A helical minibinder against an Apea-like HEPN domain-containing protein

The starting design was a 64-residue minibinder that laid two helices against a largely helical face of its target, an Apea-like HEPN domain-containing protein from Vibrionaceae. All structures and binding effects described here were computed rather than measured.

Target sequence: MPELKPLDGISSKSNLIYWGRVLSNIENEIETSKEYEMNLDEALCYPLWLLAASEYVFSLIRRKIGIIFDKGQSLDYPYGKLVKESQCLLSTVAHEYVKEFEIIRNTIIHKGFPNAFSTTMKKIKDNEEESYEEIQHSMKTPSFYLRARKMIEAIKYEIG

Starting design: MTAEEFFDAAFDIVESFFLKVLEETEETGDDELLREGIREVIRLARRLGREARRRLREERRRRR

In silico complex, binder last:
Amino acid sequence: MPELKPLDGISSKSNLIYWGRVLSNIENEIETSKEYEMNLDEALCYPLWLLAASEYVFSLIRRKIGIIFDKGQSLDYPYGKLVKESQCLLSTVAHEYVKEFEIIRNTIIHKGFPNAFSTTMKKIKDNEEESYEEIQHSMKTPSFYLRARKMIEAIKYEIG
Amino acid sequence: MTAEEFFDAAFDIVESFFLKVLEETEETGDDELLREGIREVIRLARRLGREARRRLREERRRRR
């Protein structure tokens, strides 16, 4: 199975800058709305933000790990390894946030934007299926968006 | 088509456009193209969301 890599042609610093700009531009367009209330007019916008937020978080982690391990010019770790290596850099709470962003990103990437908003997921058995459905459902809400913004700030504060 | 089917198709459209903006701006580093592209993606997303809402309301009216 091929590993996902950082964007080629953009240095580890440029990846962070780029994703920061993507995230900022999406936020600027969404933030003109009052009180982050979810409705159908806004429902197509939040997956864009969540994907950008996840990539931004992992760009922060790549930069920090690259500096610490003297690999800052090119760090080619898969996302799972970034999660594992970030554990020693973060409080338990912030590290759980990083794990959540990996799940969010994987949900969007593997299920696609349409599936992220499907109401169809079965809720019958297997705790893993219920947990997966909970994540997809919560991504449709303004409270999840607001929570995710706080998660990013906590990670940023701790990583520096 | 149902409102749900329309909404799913709308996500595909928004995703495709977003990924094209990313692909083009990652290679060039063109900040203005990125800003304009994201603005247009969000405008499209909102327009399609409004249409989905109209279709959902019409489905509810037909059931009454």

The binder's first helix set Phe7, Phe11, Val14, Phe18 and Leu22 along a nonpolar strip that included the target's Leu44, Leu48, Ile26 and Val22. The second added nonpolar contacts and salt bridges to the target's Arg21, Glu29, Asp41 and Glu42. Each design was compared with the parent sequence, the best one up to that point.

1. The first design changed glutamate 4 to tyrosine, leucine 34 to glutamate and isoleucine 38 to valine. Glu4 had no steady contact, Leu34 lay against the target's Arg21 and Val22, and Ile38 against its Asn25 and Ile26. With these mutations, predicted binding got far worse. No reliable pose emerged, perhaps because a charge and a shorter side chain weakened the second helix's nonpolar face.

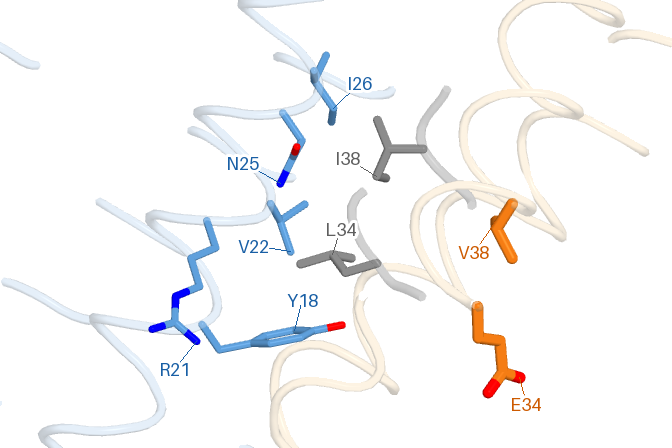
Leucine 34 to glutamate and isoleucine 38 to valine, overlaid on the parent pose near the target's Arg21, Val22 and Ile26, with old side chains gray, new ones orange and target residues blue. In every panel, a dashed line is a polar contact in that particular model; a bond that most other predictions lack is treated as absent in the text.

2. Alanine 10 went to proline, aspartate 12 to asparagine and arginine 35 to glutamine. The old residues only grazed the target's Leu44, Pro114 and Asn25, respectively. This set fell far below the parent sequence in predicted binding, and the binder could not be placed with confidence. Proline lacks the backbone NH that a helix needs, making it a plausible culprit.

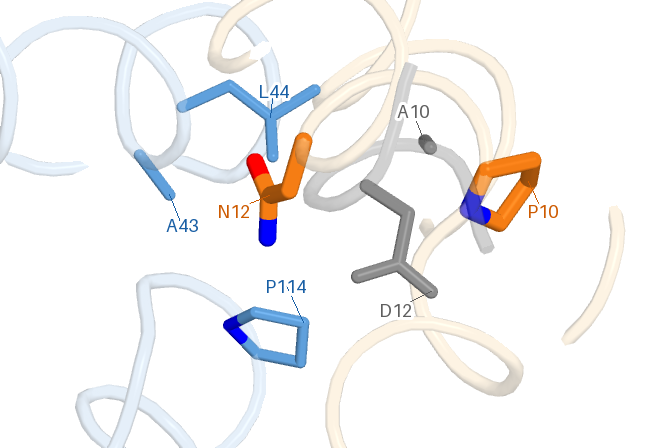
Alanine 10 to proline and aspartate 12 to asparagine, overlaid on the parent pose near the target's Leu44 and Pro114.

3. Aspartate 12, which brushed the target's Pro114, became glutamine, and alanine 45, which rested on its Leu44, became glutamate. The binder bearing both was predicted to stick far less well than the parent. Its position was uncertain, possibly because a long, charged side chain suited the close approach to the target's Leu44 poorly.

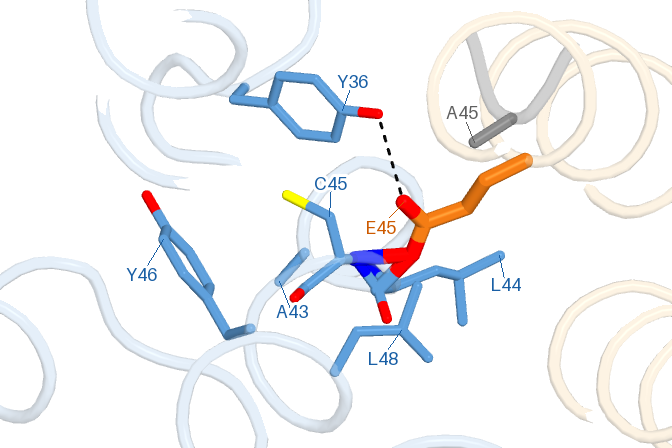
Alanine 45 to glutamate, near the target's Leu44, Cys45 and Leu48.

4. This design combined glutamate 4 to tyrosine with phenylalanine 7 to tyrosine. Glu4 had no regular partner, while Phe7 covered the target's Leu40, Ala43 and Leu44. Here, predicted binding became far worse, with no dependable pose. Burying a hydroxyl at position 7 may have been costly, although Tyr4 had also appeared in design 1 and could not be excluded.

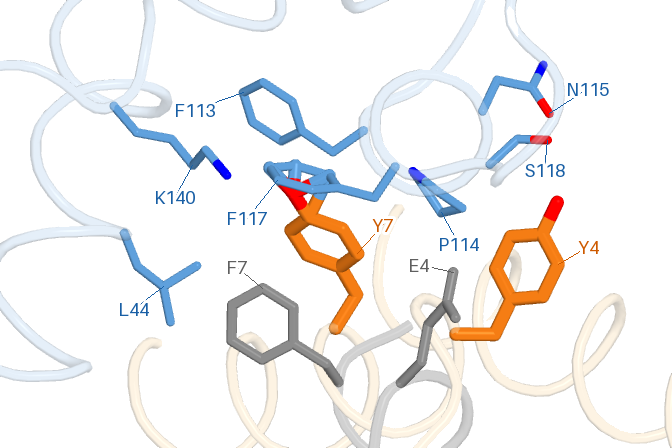
Phenylalanine 7 to tyrosine and glutamate 4 to tyrosine, with the target's Leu44, Phe113 and Phe117.

5. Isoleucine 42 was changed to asparagine and arginine 53 to tyrosine. Ile42 touched the target's Glu29 and Cys45, and Arg53 lay on its Leu40 while pairing with its Asp41. The pair underperformed the parent by a wide predicted margin. Both new residues kept the packing partners, but the salt bridge vanished, as did binder Glu26's contact with target Tyr18. The lost charge pair and the more polar residue at 42 could each have contributed.

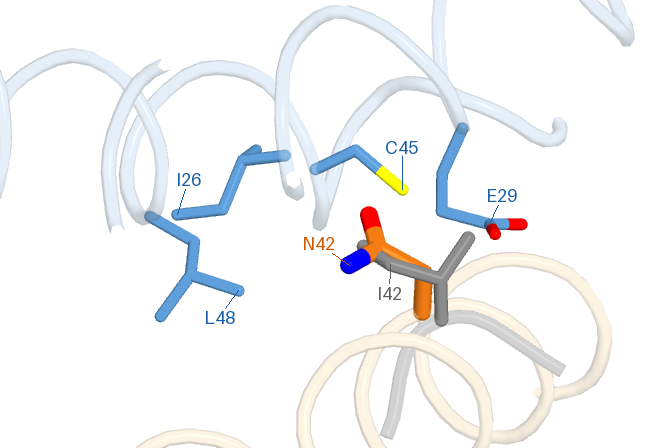
Isoleucine 42 to asparagine, near the target's Ile26, Glu29 and Cys45.

6. The mutations were phenylalanine 11 to tyrosine and alanine 52 to asparagine. Phe11 sat among the target's Leu44, Pro47, Phe113 and Pro114, and Ala52 skimmed its Leu40. This binder was expected to hold far less well than the parent, and no clear pose was found. The site may have lacked room for a longer ring system, or asparagine may have weakened the second helix.

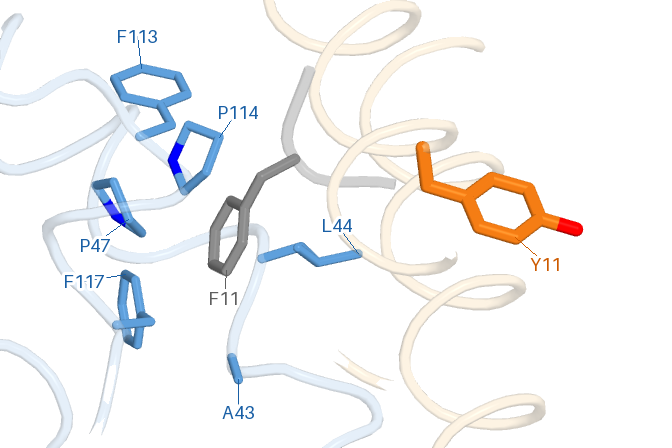
Phenylalanine 11 to tyrosine, overlaid on the parent pose among the target's Leu44, Pro47, Phe113 and Pro114.

7. Glutamate 26 became tyrosine, arginine 35 glycine and isoleucine 42 tryptophan. They had met the target at Tyr18, faintly at Asn25, and at Glu29 and Cys45, respectively. For this trio, predicted binding got worse. Yet Tyr26 reached the target's Leu7 and Ile10 and hydrogen-bonded to that leucine's backbone, while Trp42 added the target's Ile26, Ile30 and Leu48. These gains did not explain the result; glycine's low helix propensity may have offset them.

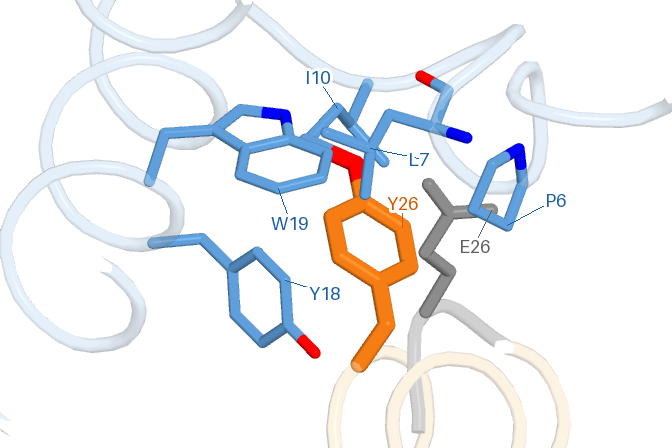
Glutamate 26 to tyrosine, near the target's Leu7, Ile10 and Tyr18.

8. Phenylalanine 11 went to asparagine and threonine 25 to phenylalanine. Phe11 occupied the site between the target's Leu44 and Phe113, and Thr25 hydrogen-bonded to its Tyr18. In predicted binding, this set outperformed the parent and became the new parent sequence. Asn11 still touched both residues and hydrogen-bonded to the backbone of the target's Phe113, while Phe25 lay against its Tyr18. Binder Ala10 and Val41 gained contact with target Leu44 and Leu48, though binder Leu22 left target Tyr18. A smaller residue at 11 may have let the helices settle closer, and the new ring may have helped too.

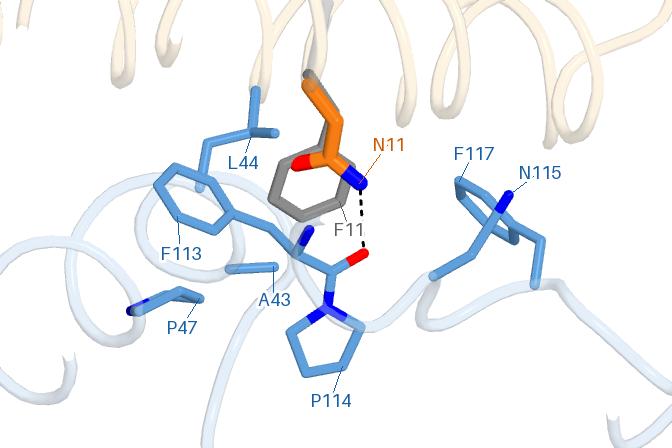
Phenylalanine 11 to asparagine, near the target's Leu44, Phe113 and Pro114.

9. Glutamate 26 was changed to methionine and glycine 49 to asparagine. Glu26 now only grazed the target's Lys5 and Asp8, and Gly49 its Leu40, Asp41 and Leu44. The resulting binder was predicted to stick less well than the parent. Met26 reached the target's Pro6, Leu7 and Tyr18, and Asn49 hydrogen-bonded to the backbone of its Leu40 and Asp41. However, binder Ala10 and Val41 lost their contacts, suggesting that a side chain at 49 propped the helices away.

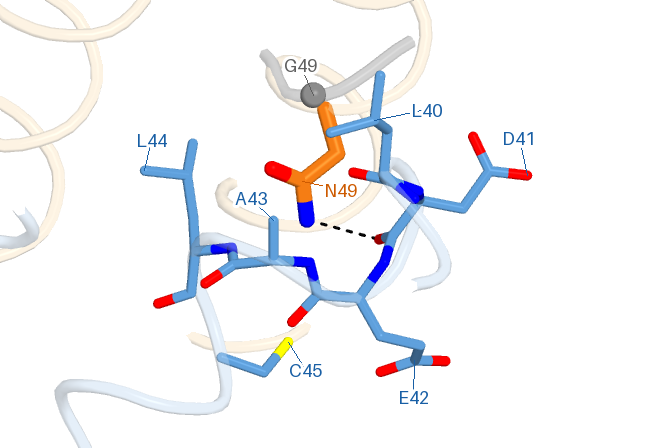
Glycine 49 to asparagine, near the target's Leu40, Asp41 and Leu44.

10. Phenylalanine 25, which lay on the target's Tyr18, reverted to threonine, and glycine 49, close to its Leu40 and Asp41, went to asparagine. With this pair, predicted binding got worse. Thr25 regained its hydrogen bond, but Asn49 made only glancing contact, and binder Ala10 and Asn11 left the target's Leu44. Crowding at 49 was again plausible, though the lost ring could also have mattered.

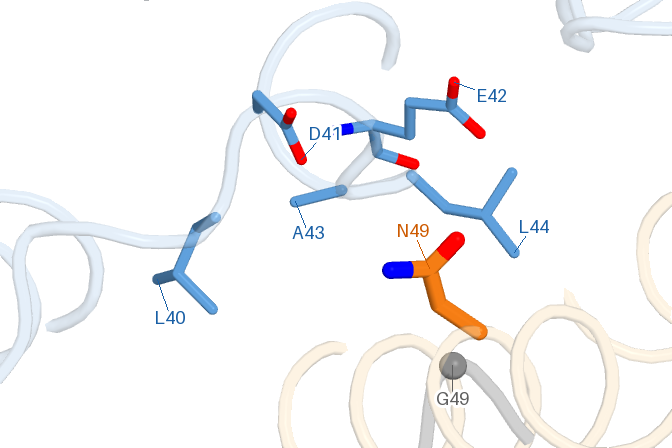
Glycine 49 to asparagine, with the target's Leu40 through Leu44.

11. This design changed phenylalanine 7 to glutamate, glutamate 26 to methionine and arginine 39 to lysine. Phe7 touched the target's Ala43, Leu44, Asn115 and Phe117, Glu26 touched little, and Arg39 formed a salt bridge with its Glu29. The set fell far short of the parent in predicted binding, and the pose shifted. Met26 found the target's Leu7, Ile10 and Tyr18, and Lys39 met its Glu29 without a salt bridge. Glu7 scarcely reached the target and Asn11 lost its packing, suggesting that a nonpolar anchor had been removed.

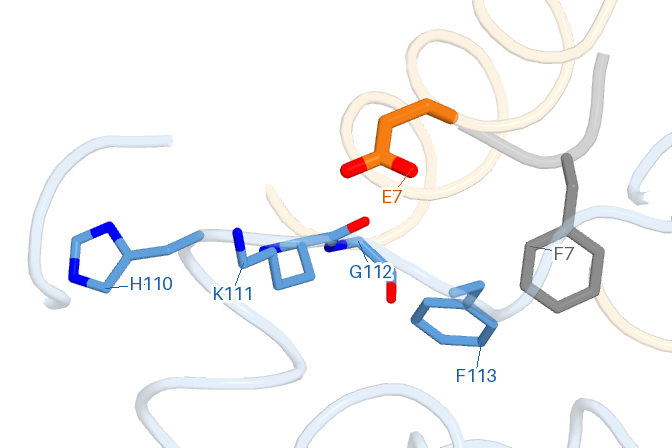
Phenylalanine 7 to glutamate, with the parent overlaid on the new pose near the target's Lys111 and Phe113.

12. Phenylalanine 18 and leucine 19 each became methionine. Phe18 spanned the target's Val22, Ile26, Leu48 and Leu51, and Leu19 touched its Leu4. This binder was expected to stick far less well than the parent. Met19 added the target's Pro2, but Met18 kept only its Ile26 and Leu48. A slim, flexible chain probably filled this broad hydrophobic site less well than a ring.

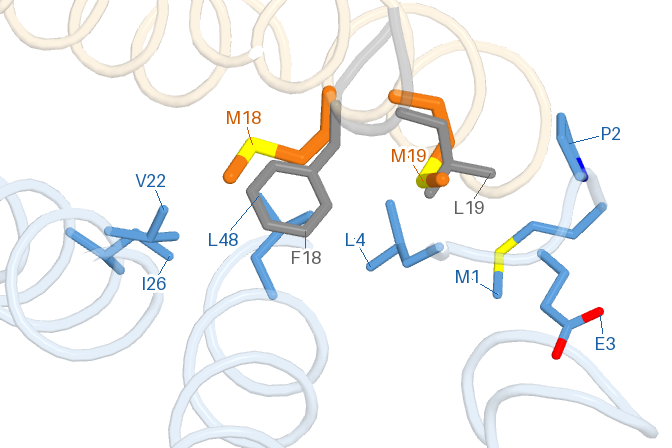
Phenylalanine 18 and leucine 19 to methionine, near the target's Pro2, Leu4, Val22, Ile26 and Leu48.

13. Aspartate 12 went to glutamate, glutamate 26 to methionine and arginine 39 to lysine. Asp12 had no steady contact, Glu26 brushed the target's Lys5 and Asp8, and Arg39 paired with its Glu29. With these three, predicted binding got better, and the design became the parent sequence. Glu12 and Asn11 reached the target's Pro114, Met26 lay on its Leu7 and Tyr18, and Phe25 gained its Val22. The added packing may have outweighed the salt bridge that Lys39 failed to keep. Design 11 shared two of these mutations, which cast further suspicion on its Glu7.

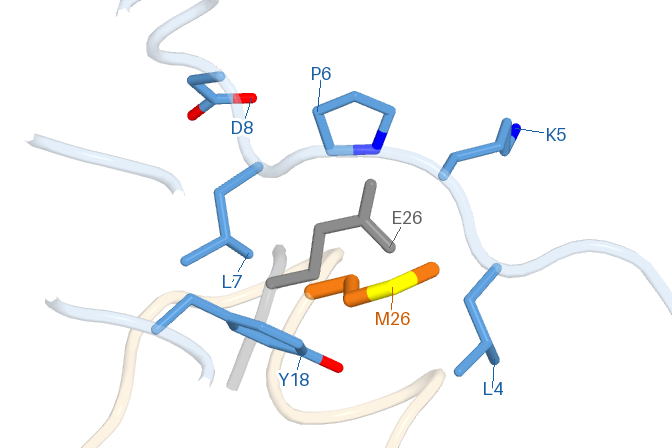
Glutamate 26 to methionine, near the target's Leu7 and Tyr18.

14. Phenylalanine 7 was changed to glutamate and glycine 49 to asparagine. Phe7 covered the target's Leu40, Ala43 and Leu44, and Gly49 skimmed the same stretch. The pair greatly underperformed the parent in predicted binding. The binder moved, both new residues made little contact, and Ala10, Asn11 and Val14 came away from the target's Leu44 and Leu48. Charge and added bulk probably disrupted the same patch.

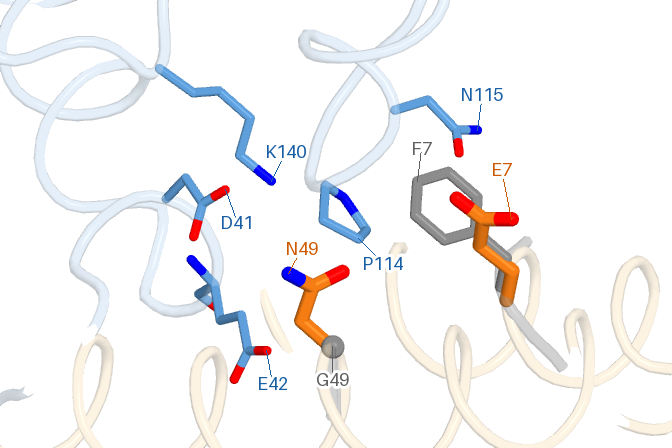
Phenylalanine 7 to glutamate and glycine 49 to asparagine, with the parent overlaid on the new pose near the target's Asp41, Glu42 and Pro114.

15. Alanine 45 became serine, arginine 46 leucine and arginine 60 glutamine. Ala45 rested on the target's Leu44 and Cys45, Arg46 bonded to its Glu29 backbone and paired with its Glu42, and Arg60 had no regular partner. The binder bearing these was predicted to hold far less well than the parent, and its placement was unresolved. Leucine could make neither of arginine's polar bonds, and serine may have suited the nonpolar contact poorly.

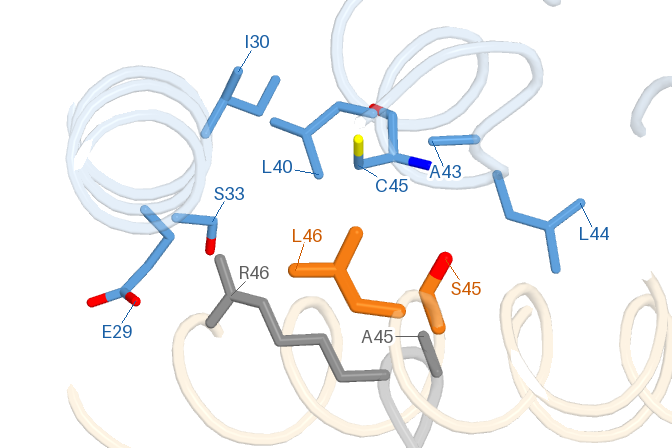
Arginine 46 to leucine and alanine 45 to serine, near the target's Glu29, Leu44 and Cys45.

16. Aspartate 31, which formed a salt bridge with the target's Arg21, went to proline, and glycine 49, near its Leu40, Asp41 and Leu44, went to asparagine. Here, predicted binding got far worse, and no trustworthy pose emerged. Proline removed the charge needed for that bridge, which may have compounded crowding at 49.

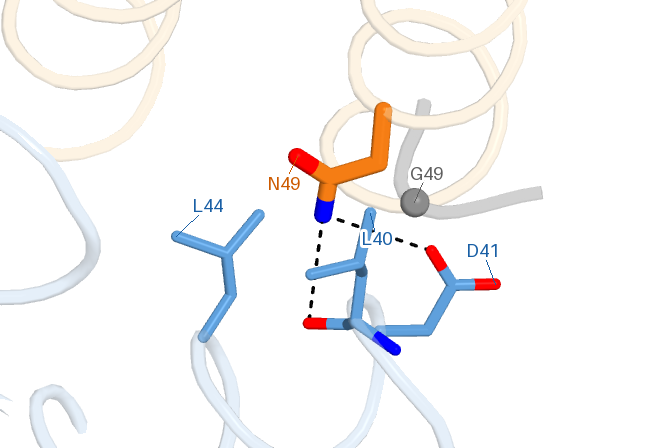
Glycine 49 to asparagine, near the target's Leu40, Asp41 and Leu44.

Design 13 was the best overall, carrying Asn11, Glu12, Phe25, Met26 and Lys39. It had a confidently modelled interface and far better predicted binding than the start.

Final design: MTAEEFFDAANEIVESFFLKVLEEFMETGDDELLREGIKEVIRLARRLGREARRRLREERRRRR

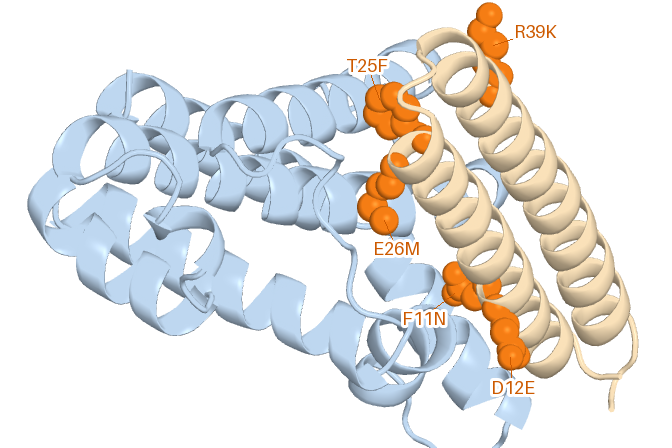
The final complex, with the target pale blue, the binder pale orange and side chains that differ from the start as orange spheres.

Because mutations always came in groups, the preferences at single positions remained inferences. The predictions favored a nonpolar core, with binder Phe7 over the target's Leu44, Phe18 across its Val22, Ile26 and Leu48, and Leu34, Ile38 and Ile42 along the second helix. They favored compact Asn11 and Glu12 near the target's Pro114, Phe25 and Met26 around its Tyr18, and small residues at binder positions 45 and 49. Binder Asp31, Arg46 and Arg53 supplied salt bridges to the target's Arg21, Glu42 and Asp41, whereas the bridge from position 39 appeared dispensable. The predictions disfavored charge in the nonpolar core, tyrosine at 7 or 11, asparagine at 49, and new prolines or glycines in the helices.